Redesigning a minibinder for a DUF2262 protein

The target is a DUF2262 domain-containing protein from Gimesia aquarii, and the sequence used here may be just one domain of it. Its binding site spans helices, strands and loops, and is rich in acidic side chains. Nothing here comes from experiment: structures and binding effects alike are computed predictions.

Target sequence: MHDLQWTPDLESWTMMLNNDVFDELEIEVKTDGEADPPTPKQIAAVDMICSLTRADLKTIATLVKTWAEENMEEEDLEEMEAEDFELEIGGVVVPKLRDSEALYFIFTGDSEVDIEHGLGCVCKNGSQFAICDTDYAYMDYDWDAIKELEALFA

Starting minibinder, 64 residues: RISEEEFFELATSILRKYGTDYALEVLKEIRREMKGELSVQAYRRALDYVKRIKRREEKEAAAQ

Here is the predicted structure of the unmutated complex.
């Protein structure tokens, strides 16, 4: 049983996760604006978040490095150390998706690759990851917007 | 209605002037007072930005 609490200003169910992988990770389970309980898929997504490992964080760091190679100038990239590609994750959003077979959640964090904006990371079904901008965590995921998540993994 | 860009600019202004802890308090109060005029998405984006800056400041202070 997760310790989700209704947070009126966010119109979401939230909890703080502390385990051997995450230190003070804010989990936000989105709603339609009402305090209805999280869906079974959303609960499953929270279970997946709680089950992620340090190997998953290393996978994310590898993807951040690939993102950096595609989006940074070579001279900036040459000055970076391996630790600079770690995504310092502070939050995760579990959207309410009505017509998706896949489970998605979106990490946001601080990144040396984009100090001003940070980076996001979408996880699909607890095992596939894709780096994105942080705006993905703030979108309304109606049936059209789900295509944006799907496109990351096409 | 206030746009996401307008609210983000307001939030960064408050952050610069008063610091992260005060900005978090003020943004929460504005969210409560502006029912229907400020989307939860705009609020969350600004709030998360301030929280990210706060985490960065705490990390830098701890590294000294």

The binder works mostly through its third helix, where all the mutations below sit. Its V40 and Y43 rest against the target's L10, and its R44, R45 and D48 gather around the target's Y138. Further along, its K51, R52, R56 and K59 meet the target's acidic E26, D110 and E88. Each mutant is built on the current lead, the best design so far, and compared with it.

1. Would the Y49Q, R55L mutant be predicted to bind less well than the starting design? Yes, far less well. Originally, Y49 only grazes the target's E116, and R55 lies against its G90. The mutant cannot be placed reliably on the target, so there are no new contacts to read. Losing a positive charge near an acidic surface may hurt, but either mutation could be responsible.

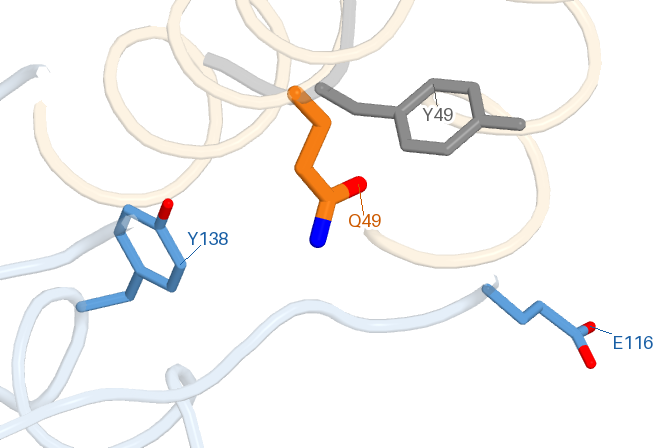
Y49Q overlaid on the earlier pose near the target's E116 and Y138, with the old side chain gray, the new one orange and target residues blue. Dashes in these pictures mark polar contacts in a single prediction; only those that persist from model to model count as bonds in the text.

2. Would R52K strengthen the binder's modelled grip? No, it weakens it. R52 forms a salt bridge with the target's D110, touches H117 and hydrogen bonds to the backbone of I115 and E116. Lysine keeps the D110 and E116 links but lets go of I115 and H117, and the binder's R56 loses its own bridge to D110. Arginine's broad, branched tip probably engages this loop better than lysine's single amine. The starting design stays in front.

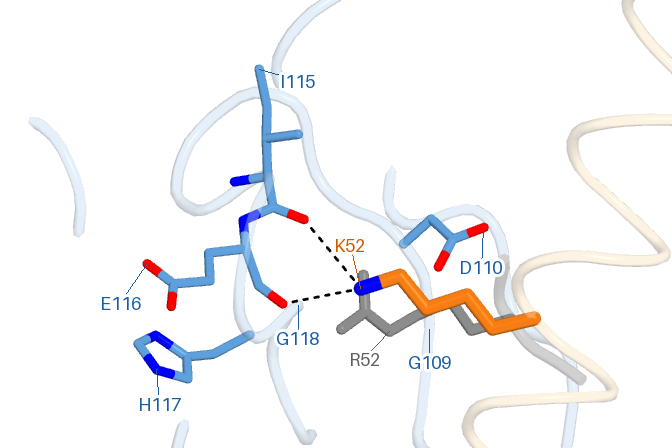
R52K beside the target's G109, D110 and I115 to G118.

3. Is R44W with K51Y likely to make the binder stickier? No, it is predicted to be much less sticky. R44 sits among the target's L10, E28 and Y138 and pairs with E28, while K51 pairs with E26. No credible complex emerges for the mutant. Replacing both charges with bulky rings plausibly costs attraction and crowds the site, though the two effects cannot be separated.

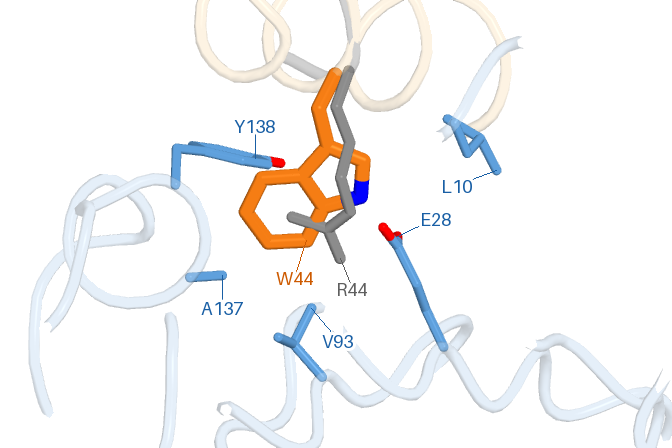
R44W overlaid on the earlier pose among the target's L10, E28, V93, A137 and Y138.

4. Would the binder be expected to bind better or worse after R45K and K59R? Better. Like the arginine it replaces, K45 bridges to the target's D135 and leans on Y138. Position 59 changes partners: lysine paired with the target's E88, whereas arginine rests against E88 and pairs with D110. That arrangement may help, but neither mutation is tested alone. The gain comes despite the binder's E4 now lying near the like-charged D135. Both mutations carry forward in the new lead.

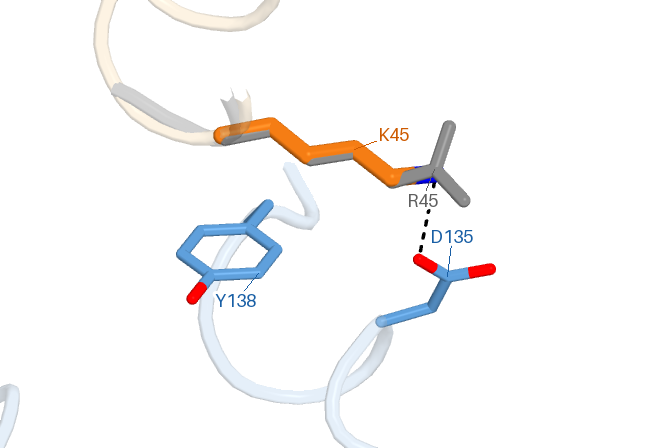
R45K next to the target's D135 and Y138.

5. Would the Y43F mutant bind less well than the current lead in the model? Yes, less well. Y43 touches the target's D9 and L10, and its hydroxyl hydrogen bonds to D9. Phenylalanine lacks that hydroxyl and holds on to L10 only. The binder's R31, in the second helix, also loses its hold on D9, so the tyrosine seems to help organize this end of the interface.

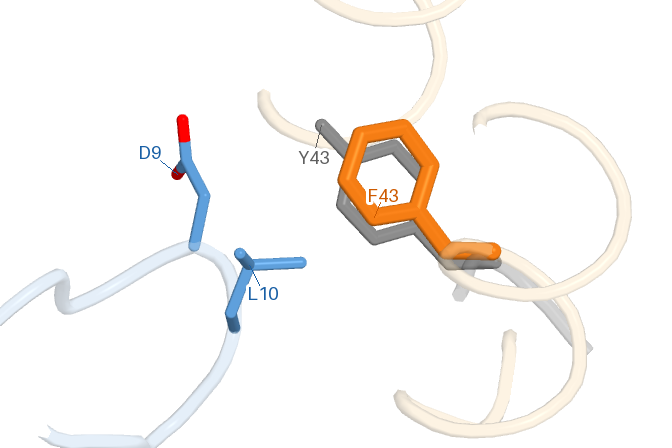
Y43F beside the target's D9 and L10.

6. Would L47P with R59E strengthen the predicted grip? No, it weakens it greatly. In the lead, L47 just brushes the target's L10, and R59 sits by E88 and D110. The mutant finds no dependable binding position. Both mutations are suspect: proline tends to break a helix, and glutamate puts a negative charge where the target already offers acids.

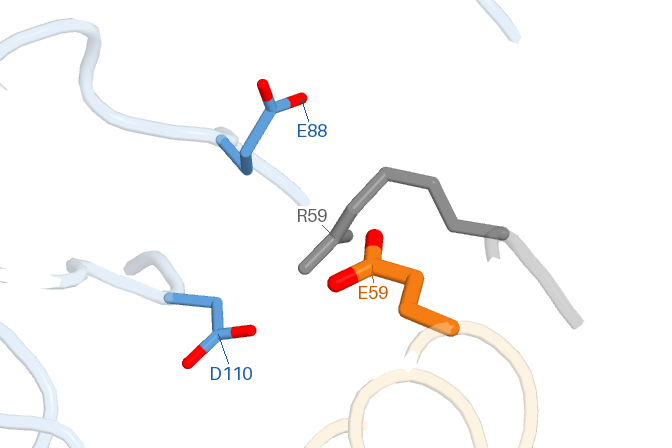
R59E overlaid on the earlier pose near the target's E88 and D110.

7. Is R44H likely to make the binder stickier? Yes, stickier, according to the prediction. In the current lead, R44 bridges to the target's E28 and hydrogen bonds to S12 and the L10 backbone, but it also comes close to the positive K30. Histidine stays nestled among L10, E28 and Y138, hydrogen bonds to E28 and avoids K30. Elsewhere, the binder's D48 gains a hydrogen bond to the target's T108, while its R52 shifts toward G109 and gives up its bond to I115. A compact, largely neutral ring probably suits this spot of mixed charge. This mutant becomes the lead.

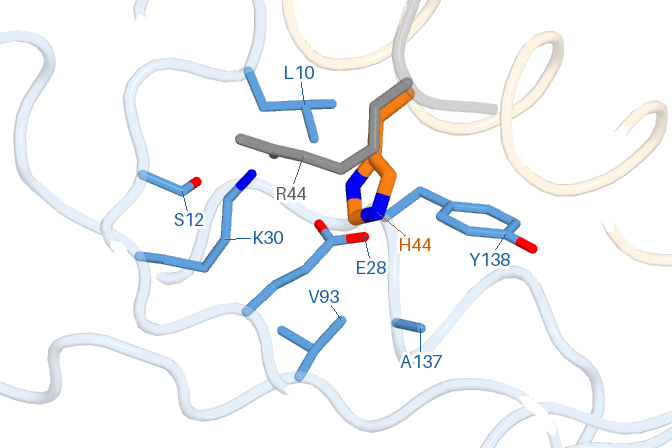
R44H among the target's L10, S12, E28, K30, V93, A137 and Y138.

8. Would modelled binding be better or worse after H44R and E58R? Worse. E58 has no lasting target contact, and arginine there gains a salt bridge to the target's E24. Meanwhile, R44 regains its bridge to E28 but again approaches K30, and the bond from the binder's D48 to the target's T108 disappears. Undoing the histidine is the likelier cause, and any benefit from R58 is too small to compensate.

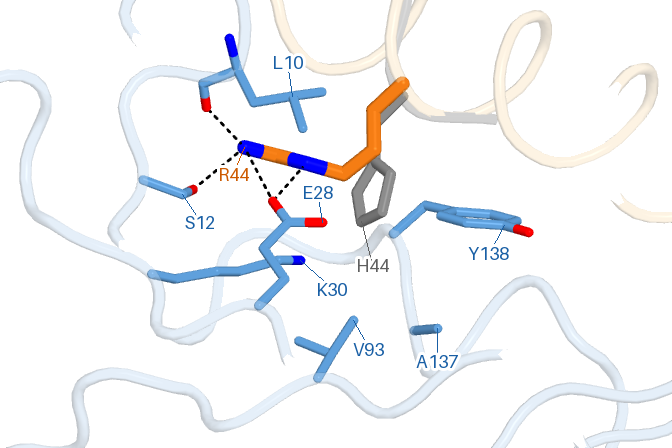
H44R with the target's L10, S12, E28, K30, V93, A137 and Y138.

9. Would Y43F, now alongside H44, be expected to bind less well than the current lead? Yes, less well. This time the phenylalanine touches both D9 and L10 on the target, yet it still cannot hydrogen bond to D9. The binder's D48 also loses T108 and sits near the target's like-charged E26. A similar result in two backgrounds suggests that the hydroxyl itself matters.

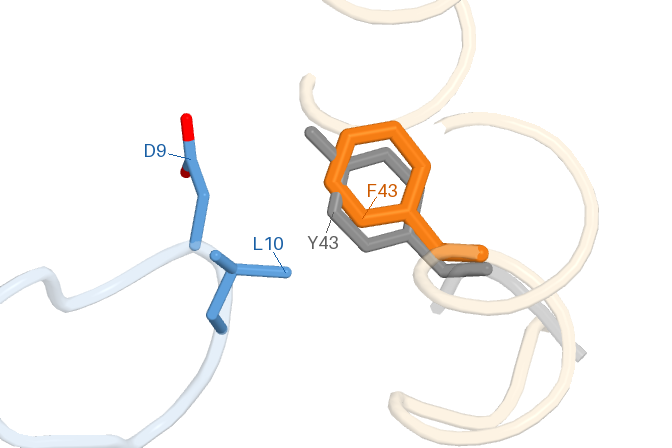
Y43F against the target's D9 and L10.

10. Would Y43A strengthen the computed grip? No, it weakens it sharply. Alanine removes both the hydroxyl that bonds to the target's D9 and the ring that covers L10, and the model no longer settles on a trustworthy complex. Since phenylalanine costs less, the ring evidently contributes in its own right.

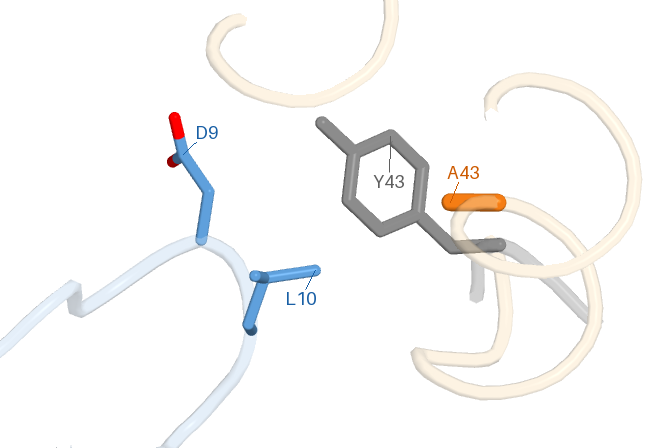
Y43A near the target's D9 and L10.

11. Is H44R with E60A likely to make the binder stickier? No, the prediction is less sticky. Neither glutamate nor alanine at position 60 makes steady contact with the target. R44 again pairs with the target's E28 at the price of nearing K30, and the binder's D48 again loses T108. A new hydrogen bond from the binder's R55 to the target's D23 backbone does not make up the difference. Position 44 is the more probable cause.

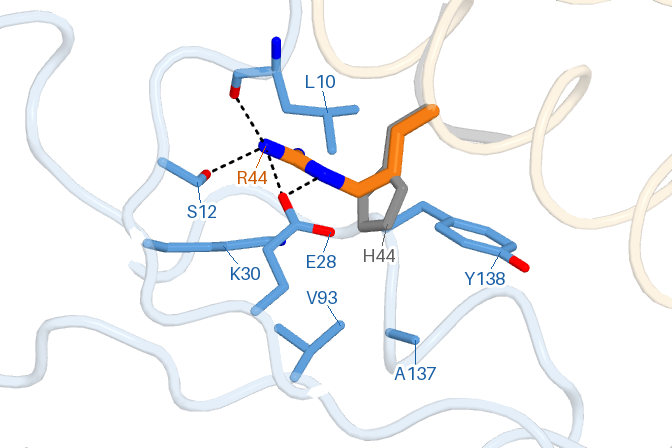
H44R surrounded by the target's L10, S12, E28, K30, V93, A137 and Y138.

12. Would predicted binding be better or worse after V40K and R55L? Much worse. V40 fits against the target's L10 and E11, and R55 against G90, but the mutant has no convincing docked arrangement. A long, charged lysine may fit poorly where valine sat, even with E11 nearby. However, R55L also appears in the first mutant, which fares similarly, so V40K cannot be singled out.

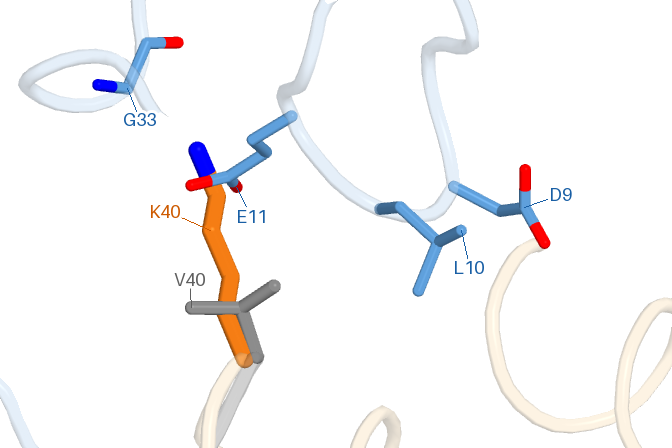
V40K overlaid on the earlier pose near the target's D9, L10, E11 and G33.

13. Would the V40A, H44R mutant be predicted to bind less well than the current lead? Yes, less well. Alanine preserves valine's contacts with the target's L10 and E11, while R44 once more sits by both E28 and K30. The binder's R32 gains a salt bridge to the target's D9, but its Y43 loses the hydrogen bond there and its D48 loses T108. Every return to R44 has fallen behind, so the effect of V40A itself is unclear.

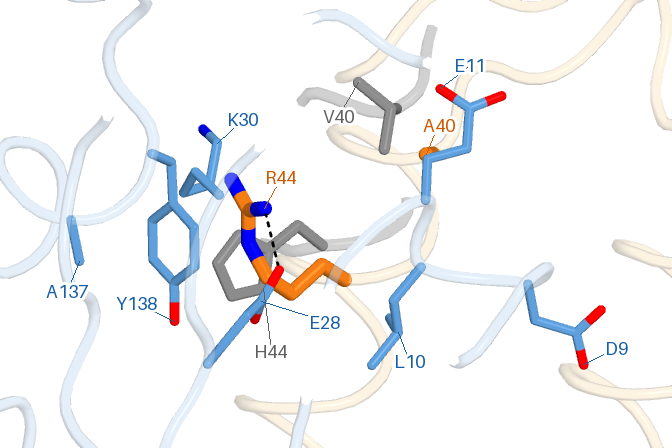
H44R and V40A with the target's D9, L10, E11, E28, K30, A137 and Y138.

14. Would R52K with R59N strengthen the modelled grip? No, it weakens it severely. R52 now lies against the target's G109 and D110 and bonds to the H117 backbone, while R59 bridges to D110. The mutant's placement is too uncertain to show contacts. R52K alone was costly earlier, and a short, neutral asparagine cannot supply R59's salt bridge, so the losses may compound around D110.

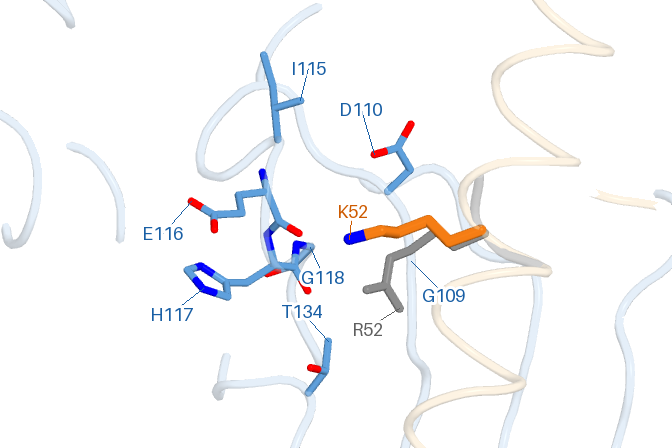
R52K overlaid on the earlier pose near the target's G109, D110, I115 to G118 and T134.

15. Is K45R with R59K likely to make the binder stickier? No, it is expected to be less sticky. Position 45 keeps the target's D135 and Y138 either way, while K59 pairs with E88 in place of D110. The binder's D48 also loses T108 and nears the target's E26. This reverses the fourth mutant and again favors K45 with R59, without showing which matters more.

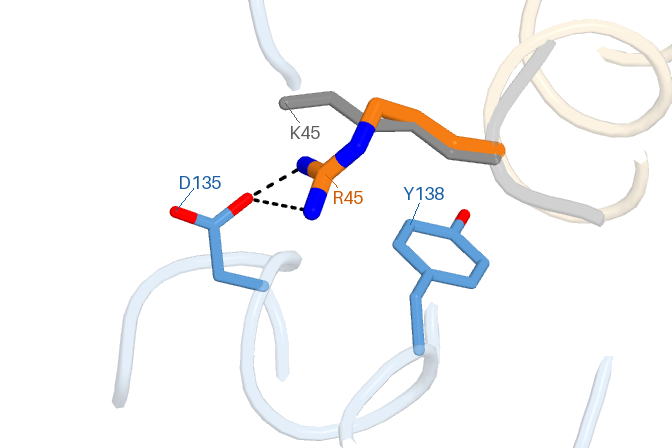
K45R beside the target's D135 and Y138.

16. Would the binder be predicted to bind better or worse after K45I? Far worse. Isoleucine still touches the target's Y138 but cannot form lysine's salt bridge with D135. The binder's H44 also eases away from the target's E28, and its D48 loses T108. Lysine and arginine both make the D135 bridge, so positive charge appears to be the main requirement here.

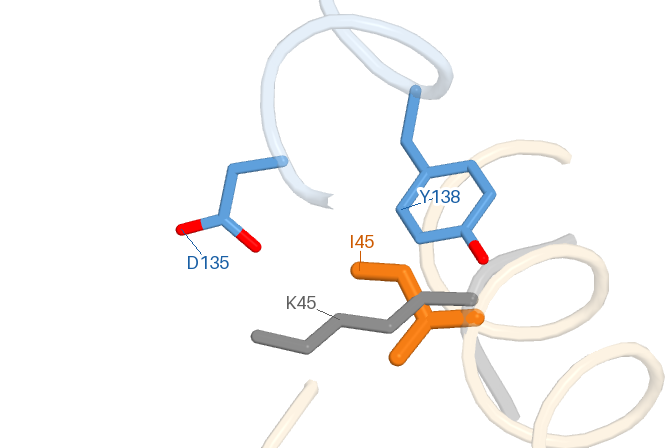
K45I next to the target's D135 and Y138.

The best design overall is the seventh mutant, which carries R44H, R45K and K59R. It is predicted to bind far better than the starting design, and its interface is modelled with confidence.

Final sequence: RISEEEFFELATSILRKYGTDYALEVLKEIRREMKGELSVQAYHKALDYVKRIKRREEREAAAQ

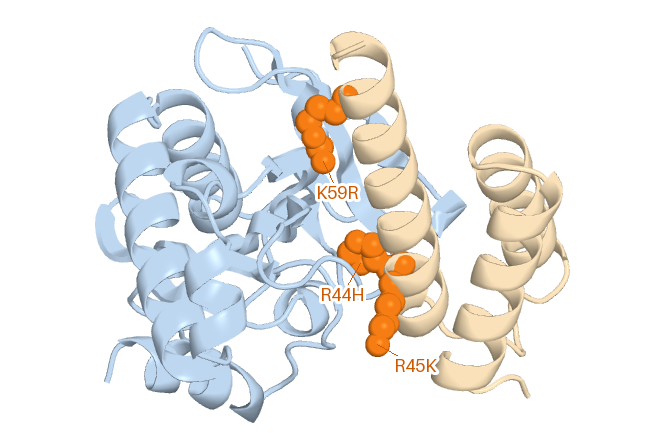
The final complex, with the target pale blue, the binder pale orange and the side chains that differ from the start as orange spheres.

What does this target want from a binder? The predictions favor a helix that covers the target's L10 and Y138 and offers positive charges to the surrounding acids. They prefer tyrosine at binder position 43, with its ring on L10 and its hydroxyl on D9. At 44 they prefer histidine, which bonds to the target's E28 without bringing arginine's charge up to K30. Position 45 appears to need a positive side chain for D135, with lysine there and arginine at 59 the better pairing tried. Arginine is also favored at 52, by the target's D110 and the nearby loop.

The binder's R31, V40, D48, K51, R55 and R56 also support the modelled interface, though none is mutated alone. The predictions argue most directly against trimming Y43, swapping R52 for lysine or putting isoleucine at 45. More tentatively, since the evidence comes from paired mutations, they discourage bulky aromatics at 44 and 51, lysine at 40, proline within the helix, leucine at 55 and loss of the positive charge at 59.